# Mutational analysis of a minibinder against a SnoaL-like domain

A phenylalanine projects from a helical stretch of the target, a SnoaL-like domain-containing protein from Mycobacteriales, and faces two helices of a 91-residue minibinder. The target sequence used here may represent one domain of the protein.

Target: MDTAQDQAAATDVVAAFRTATTTADFDTLMDLLTEDAALTSPLSGRMVFRGKDDLRVLLTAAYGGLSGLRWTDEIGDGNRRVLLAEASVGPFRLTEALVLDLADDGRIRGLSPHLRPWLTLTAVAVRLAPGLFKHPGVLRRAMRGAATP

Starting binder: GESLDEEVKRIADEALAEALKENEDIDEDDEDDIKKFIEQIGEAFERKSKKDSDILGKYGAALLAFLYYVFIDADEDDPEFQYYFRKLFDQ

A model of the two together, with the target as the first chain:
Amino acid sequence: MDTAQDQAAATDVVAAFRTATTTADFDTLMDLLTEDAALTSPLSGRMVFRGKDDLRVLLTAAYGGLSGLRWTDEIGDGNRRVLLAEASVGPFRLTEALVLDLADDGRIRGLSPHLRPWLTLTAVAVRLAPGLFKHPGVLRRAMRGAATP
Amino acid sequence: GESLDEEVKRIADEALAEALKENEDIDEDDEDDIKKFIEQIGEAFERKSKKDSDILGKYGAALLAFLYYVFIDADEDDPEFQYYFRKLFDQ
């Protein structure tokens, strides 16, 4: 029995999420998500990315395009957390409020980022496009919104 | 050299910066202002894309369609969306 490994696996998933995003460790980031995890786009509530395969494409493009990412606050103590951040996309500064919905095992099943200002949000959309256009199925599925998997 | 992905991102950034400079007083609740802004991004992208490249043209059209979807609430069946987006997703 590996009790020390079990205790290490009890590491706060939210803390690991912050580290994985700031160090661009997308393999670790995927391990923090449930298999059916979903992200509602900050660009439109109708645009929902579902499942680890699609989320790897999206999150690699999104967090890979940020510079100076700094998580500044965390609010909540149940299965719903709100993380606040500052970052830049090229020359454009942004702030983020990221709502995380945690499954019973502590892994993330829902991500709902909210970004400001809206013109920087436009810059995010423009810079995400190249990565998503290489994967038109990912984008097409997301644009159908809340359709079942 | 610069990969296609890097080239597209660079051109898109430059196009966006130009459009933002021209629209400092944009009314984000005015659909006509948003349409003009989106079209200015696409026009700048095309102008800055010095290659006569079919793939760069498809990215520009797809970017326009995507921005219409995001900001104008167009759906997949919208004729303007289909017109711009078809260049990237047509077989």
């Amino acid at each position: 029995m590996d009790t020390a490994q079990d205790q290490a696996a009890a590491t706060d998933v939210v803390a690991a999420f912050r580290t994985a995003t700031t160090t661009a460790d997308f393999d670790t980031l995927m391990d923090l998500l449930t298999e059916d995890a979903a992200l509602t786009s900050p660009l439109s509530g109708r645009m929902v990315f579902r499942g680890k395969d699609d989320l790897r494409v999206l999150l690699t493009a999104a967090y890979g395009g940020l510079s100076g990412l700094r998580w500044t606050d965390e609010i909540g103590d149940g299965n719903r957390r709100v993380l606040l951040a500052e970052a830049s996309v090229g020359p454009f500064r942004l702030t983020e409020a990221l709502v995380l919905d945690l499954a019973d095992d502590g892994r993330i099943r829902g991500l709902s980022p909210h970004l400001r200002p809206w013109l920087t949000l436009t810059a995010v959309a423009v810079r995400l496009a190249p990565g998503l256009f290489k994967h038109p199925g990912v984008l097409r599925r997301a644009m159908r919104g809340a359709a079942t998997p | 050299g610069e990969s296609l992905d890097e080239e597209v991102k660079r051109i898109a950034d430059e196009a966006l910066a130009e459009a933002l400079k021209e629209n400092e007083d944009i009314d984000e609740d005015d659909e006509d202002d948003i349409k003009k802004f989106i079209e200015q991004i696409g026009e700048a992208f095309e102008r800055k894309s010095k290659k006569d490249s079919d793939i760069l043209g498809k990215y520009g059209a797809a970017l326009l369609a995507f921005l219409y979807y995001v900001f104008i609430d167009a759906d997949e069946d919208d004729p303007e969306f289909q017109y711009y987006f078809r260049k990237l997703f047509d077989q």

All structures are computed, and each effect is judged by how a prediction model rates the interface, not by experiment.

The phenylalanine is target F133. It belongs to a largely hydrophobic helical surface that includes W118, L119, T122, V126, P130, L139 and M143, bordered by strand residue F92 and a loop carrying L43, R46 and M47. In the starting binder, helix 1 runs from target K134 to F92, helix 2 meets W118, and helices 3 and 4 share F133 and M143. Each variant is made from the running best, initially the starting design, and compared with it.

## E76->Q

The mutation E76->Q is predicted to be neutral. In this binder loop, glutamate rests against target R144, whereas glutamine only grazes R46. The negative charge appears dispensable, and the starting design remains the running best.

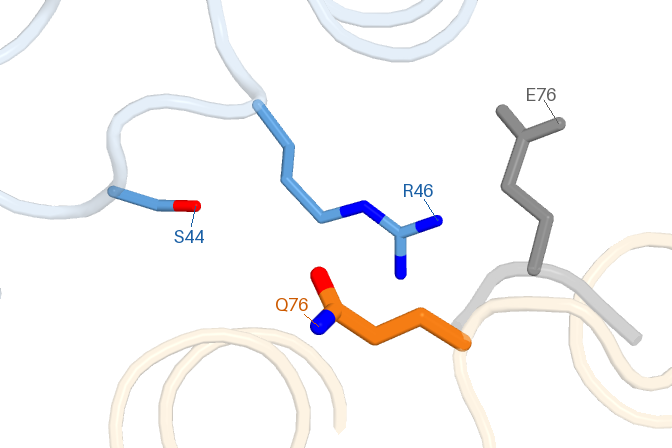
E76->Q near target S44 and R46, with the old binder overlaid on the new pose and the old side chain in gray, the new in orange and target residues in blue. In every panel, a dashed line is a polar contact in that particular model; the text goes by what most predictions agree on, which may be fewer bonds.

## A74->V

With A74->V, predicted affinity is higher, and the variant becomes the running best. Both residues hydrogen-bond to target R46 through the binder's backbone, so the contacts do not explain the gain. The branched valine may restrict the loop to a suitable shape.

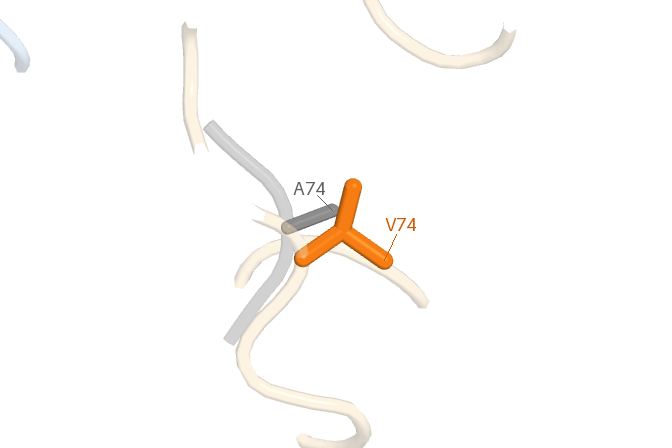
A74->V, with no target residue close enough to be drawn.

## A12->I

The modelled interface deteriorates with A12->I, which is discarded. Alanine in helix 1 only brushes target V126, while isoleucine lies against both V126 and P130. However, binder D13 stops packing against target R127, suggesting that the extra bulk disturbs how the helix sits.

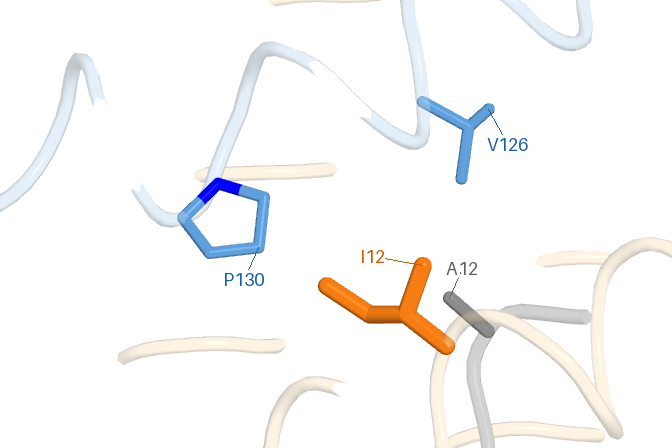
A12->I beside target V126 and P130.

## F71->M

Predicted affinity is essentially unchanged by F71->M. Methionine keeps the contact between helix 3 and target T122 and also reaches W118. Elsewhere, binder K9 meets target P130 as binder D5 stops packing against K134. A flexible hydrophobic chain seems to serve as well as the ring, and the running best keeps F71.

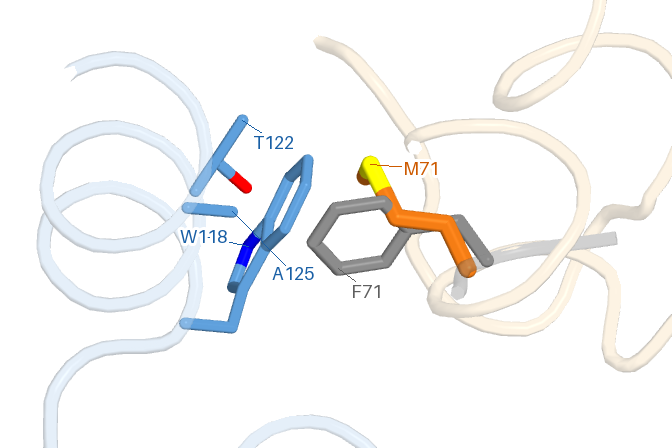
F71->M among target W118, T122 and A125.

## L63->V

L63->V is predicted to weaken binding and is not retained. Leucine in helix 3 contacts target V126, but the valine variant cannot be placed reliably on the target, so its contacts are unknown. Valine's shorter reach and lower helix propensity are both plausible causes.

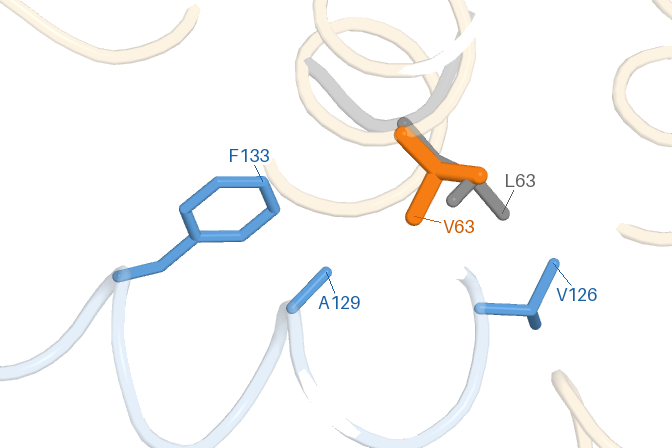
L63->V with target V126, A129 and F133.

## L88->A

The mutation L88->A is predicted to be deleterious, so leucine stays. This helix 4 residue lies against target F133, and truncating it leaves the binding pose uncertain. A methyl group probably covers too little of the aromatic ring.

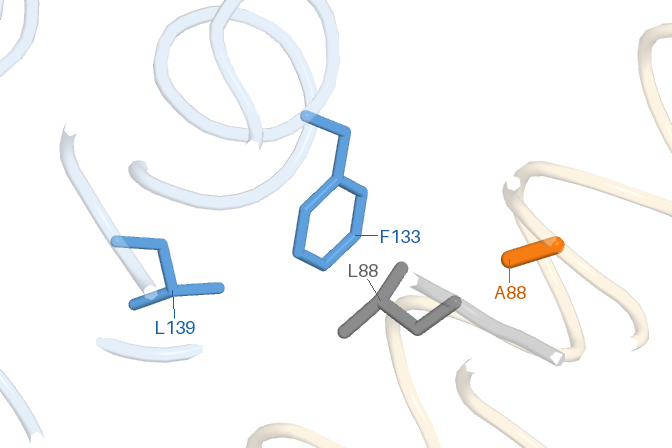
L88->A with target F133 and L139.

## F85->L

The modelled interface is about as good with F85->L as without it. Phenylalanine in helix 4 touches target R140 and M143, and leucine keeps only M143. A smaller hydrophobic residue apparently suffices, but the running best is unchanged.

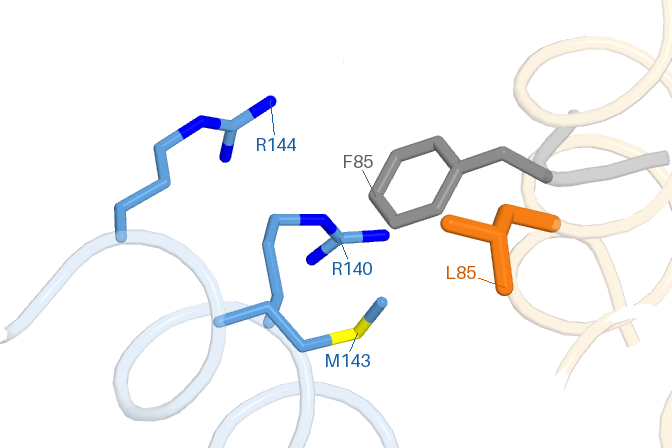
F85->L near target R140, M143 and R144.

## Q91->R

Q91->R is predicted to be neutral and is not carried forward. Neither residue at the binder's C-terminus contacts the target consistently, so the added charge has no evident partner. Binder D5 stops packing against target K134, at no apparent cost.

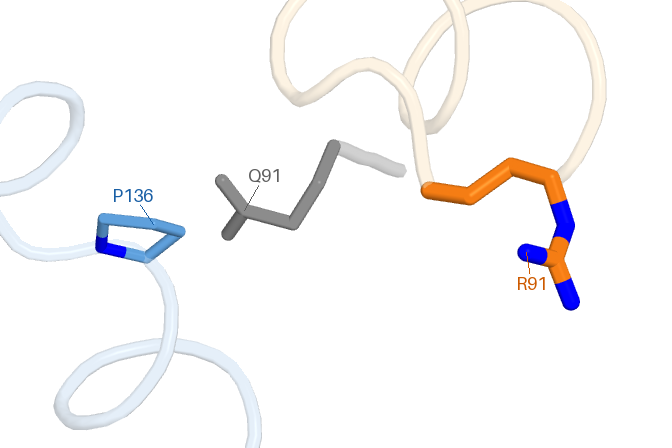
Q91->R near target P136.

## F89->Y

Predicted affinity is much higher with F89->Y, making this variant the running best. Phenylalanine in helix 4 contacts target P136, L139 and R140. Tyrosine keeps P136, gives up the other two, and both rests against F133 and hydrogen-bonds to its backbone. The added hydroxyl probably fixes the ring in place by satisfying a main-chain polar group. Further contacts form between binder K9 and target P130, binder F71 and target A125, and binder E76 and target M143, so the whole binder may seat better.

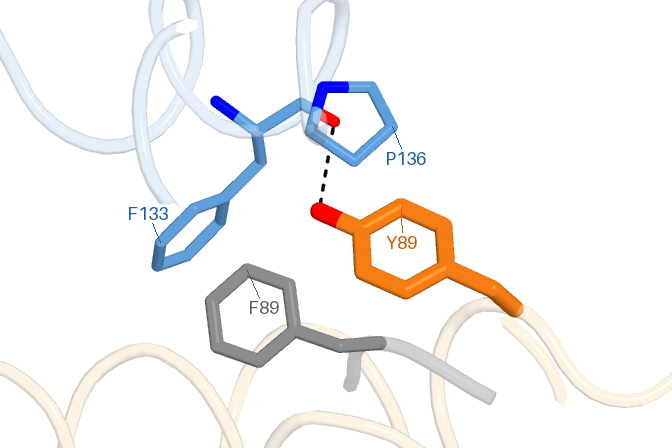
F89->Y with target F133 and P136, the old binder overlaid on the new pose.

## A17->V

A17->V makes no appreciable difference to predicted binding, and alanine is kept. Neither residue at this helix 1 position engages the target persistently. Binder F71 gains target W118, while binder F66 loses M143 and V74 loses its backbone hydrogen bond to R46, shifts that either cancel or matter little.

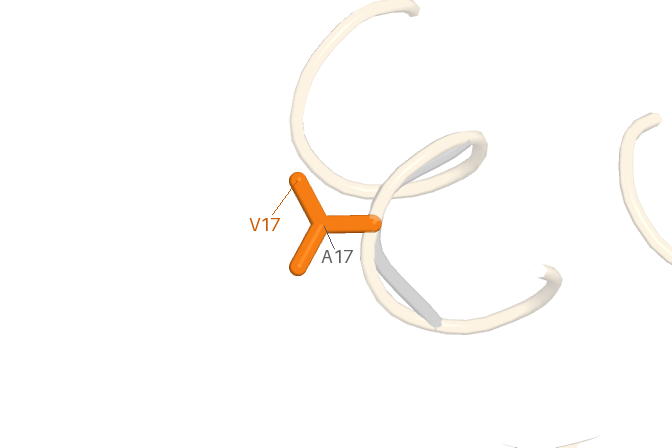
A17->V, with no target residue near enough to be shown.

## V8->L

V8->L lowers predicted affinity and is set aside. Both side chains meet target P130 from helix 1, but with leucine the neighbouring binder K9 loses that proline. Binder I41 and L63 gain target V126, and binder Y69 gains a hydrogen bond to the M143 backbone. The longer side chain may shift the helix unfavorably, although the contacts give no clear explanation.

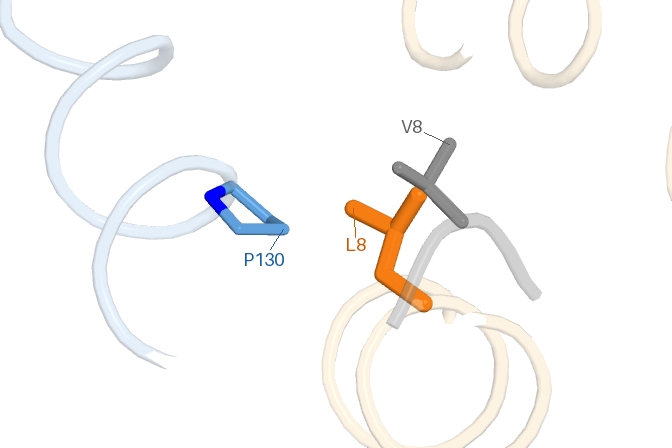
V8->L against target P130.

## Y59->F

Y59->F is predicted to be deleterious, and the running best keeps tyrosine. Either ring extends from helix 3 to target F133, and no hydrogen bond to the target is seen for the hydroxyl. The contacts therefore leave the loss unexplained.

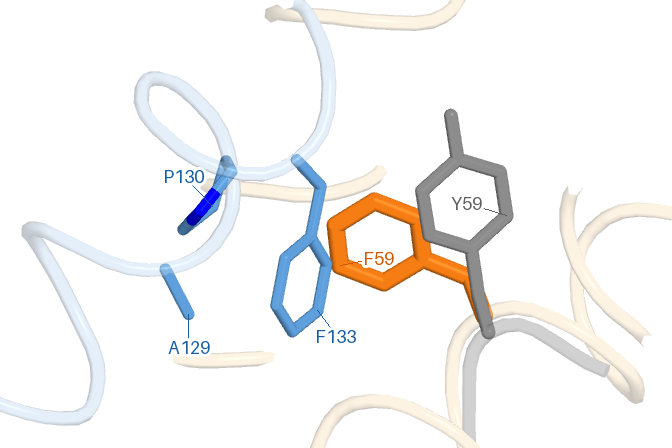
Y59->F with target A129, P130 and F133.

## L20->V

The modelled interface improves with L20->V, which joins the running best. Valine in helix 1 touches target F92 and L119, just as leucine does. Since the partners are the same, a closer fit of the compact side chain is only a conjecture.

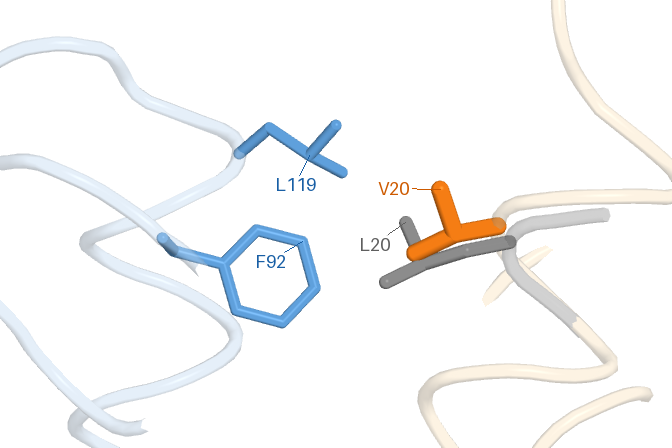
L20->V beside target F92 and L119.

## E76->K

Reversing the charge with E76->K is predicted to be neutral, and glutamate remains. In the running best, it only skims target R46, M143 and R144, whereas lysine lies along M143 and R144. Together with the glutamine variant, this suggests that the loop position is indifferent to charge despite the nearby arginines.

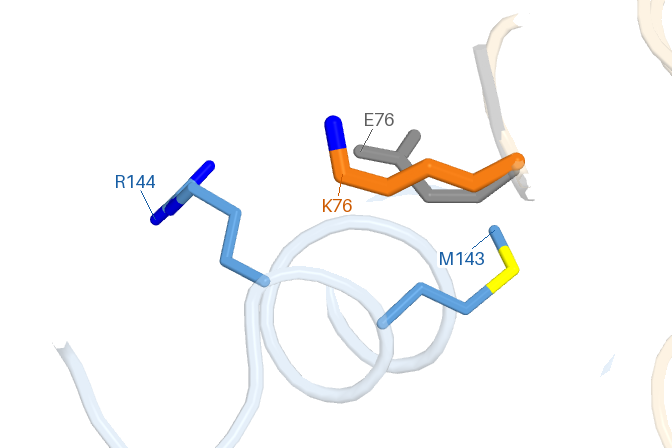
E76->K near target M143 and R144.

## A62->G

A62->G is predicted to weaken binding severely and is rejected. The alanine methyl group in helix 3 sits against target F133, which glycine scarcely reaches. The mutation probably opens a gap beside the ring, and glycine may also destabilize the helix.

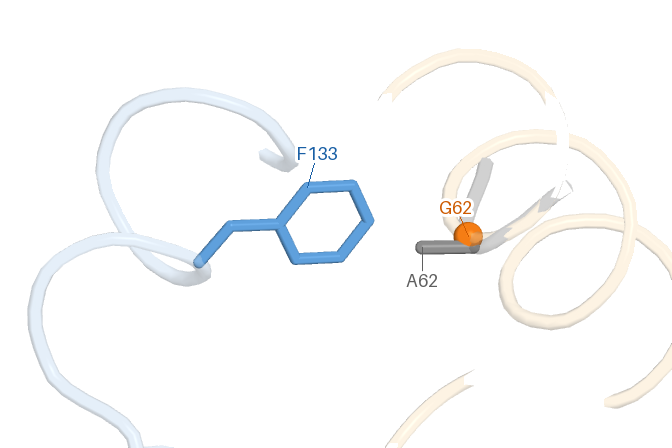
A62->G facing target F133.

## F66->W

Predicted affinity stays about level with F66->W, so phenylalanine is retained. From helix 3, it contacts target L43, M47, A125, A129 and F133. Tryptophan keeps L43, M47 and F133, reaches L132, L139 and M143, and hydrogen-bonds to the A125 backbone, while binder D13 stops packing against R127. This hydrophobic hollow seems to accommodate the larger ring without rewarding it.

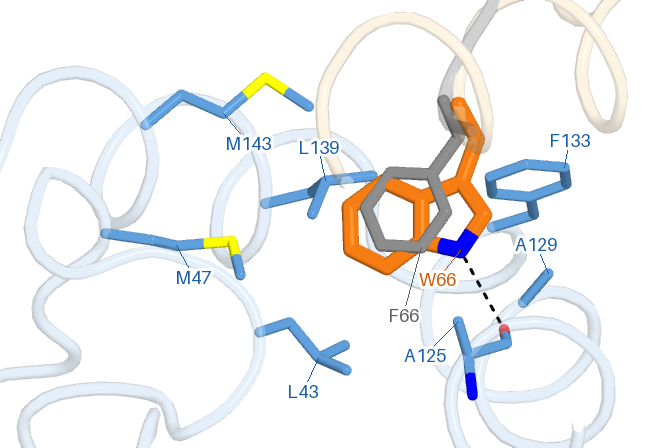
F66->W among target L43, M47, A125, A129, F133, L139 and M143.

## D73->W

The modelled interface deteriorates sharply with D73->W, which is discarded. Aspartate in the loop after helix 3 forms a salt bridge with target R46. Tryptophan lies against the arginine but cannot pair with its charge, and binder F71 loses target A125. The missing ion pair is a likely cause, though added bulk may contribute.

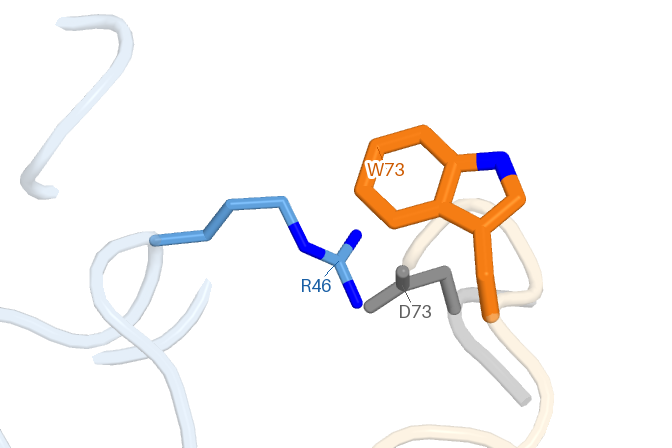
D73->W beside target R46.

## L88->K

L88->K is predicted to be strongly deleterious, and leucine again stays. Lysine fails to maintain the contact with target F133. The damage spreads along helix 4, where F85 loses target F133 and L139, and Y89 loses its hydrogen bond to the F133 backbone. As with alanine, the inference is that this position needs a substantial hydrophobic side chain.

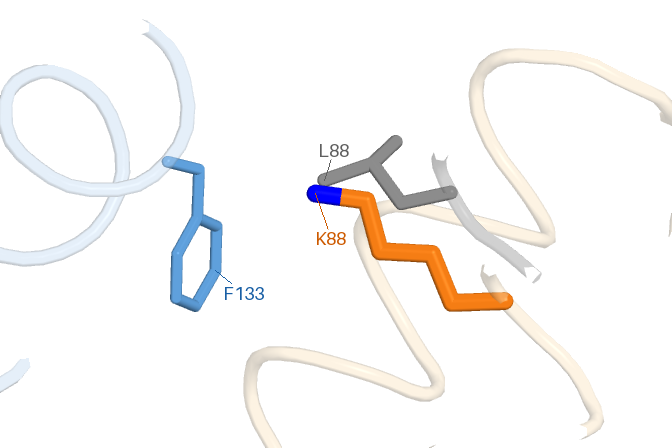
L88->K beside target F133.

## L16->W

L16->W is predicted to strengthen binding and is carried into the running best. Leucine in helix 1 contacts target F92, A123 and V126. Tryptophan keeps all of these and adds both packing and a hydrogen bond to T122. Binder D13 stops packing against target R127 and binder V20 loses F92, but the broad indole, with its hydrogen-bond donor, appears to outweigh these losses.

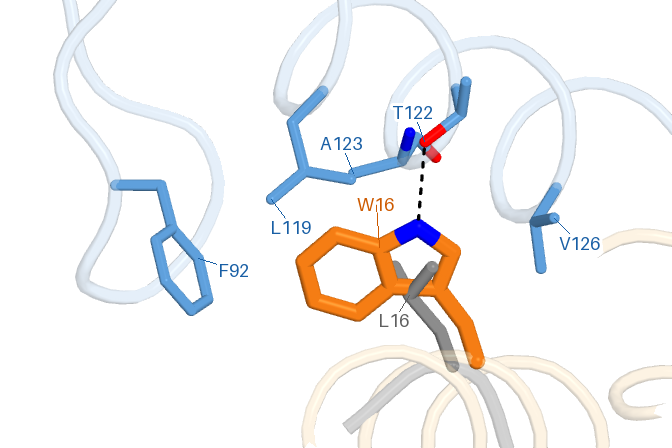
L16->W among target F92, L119, T122, A123 and V126.

## The resulting design

The best design overall carries L16->W/L20->V/A74->V/F89->Y. Its interface is modelled with confidence, and its predicted affinity is much higher than that of the starting binder.

Final binder: GESLDEEVKRIADEAWAEAVKENEDIDEDDEDDIKKFIEQIGEAFERKSKKDSDILGKYGAALLAFLYYVFIDVDEDDPEFQYYFRKLYDQ

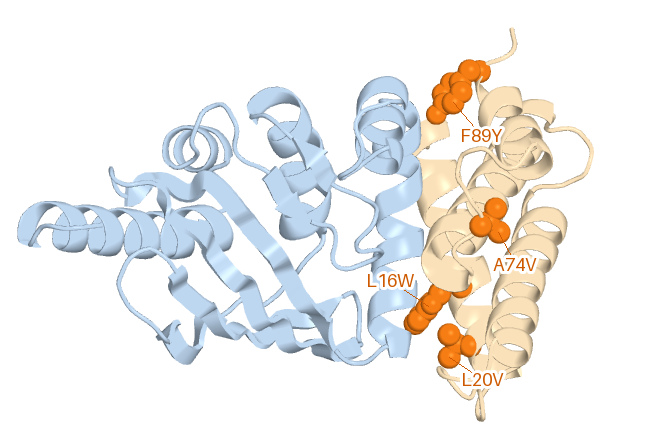
The final complex, with the target in pale blue, the binder in pale orange and the side chains that differ from the start as orange spheres.

## What the target asks of a binder

The predictions favor close hydrophobic enclosure of target F133. On the binder, this means tyrosine at 59, alanine rather than glycine at 62, leucine at 88, and tyrosine at 89 to hydrogen-bond to the target backbone. Position 66 accepts either large aromatic residue tested, while 71 and 85 tolerate non-aromatic hydrophobic replacements.

Along the target surface from F92 to V126, the models prefer binder tryptophan at 16, bonded to target T122, with compact valine at 20 and leucine at 63. Binder I26, I34 and F37 cover target W118, although their contribution is untested. At target R46, the favored arrangement is a salt bridge from binder D73, with valine at 74. The mutations tried at binder positions 17, 76 and 91 matter little.

The predictions argue against shrinking or charging the hydrophobic side chains that hold target F133, trading the R46 salt bridge for bulk, and enlarging binder positions 8 and 12 near target P130. Additional contacts alone do not ensure higher predicted affinity, and the clearest gains in contact chemistry come from aromatic residues that combine packing with a hydrogen bond.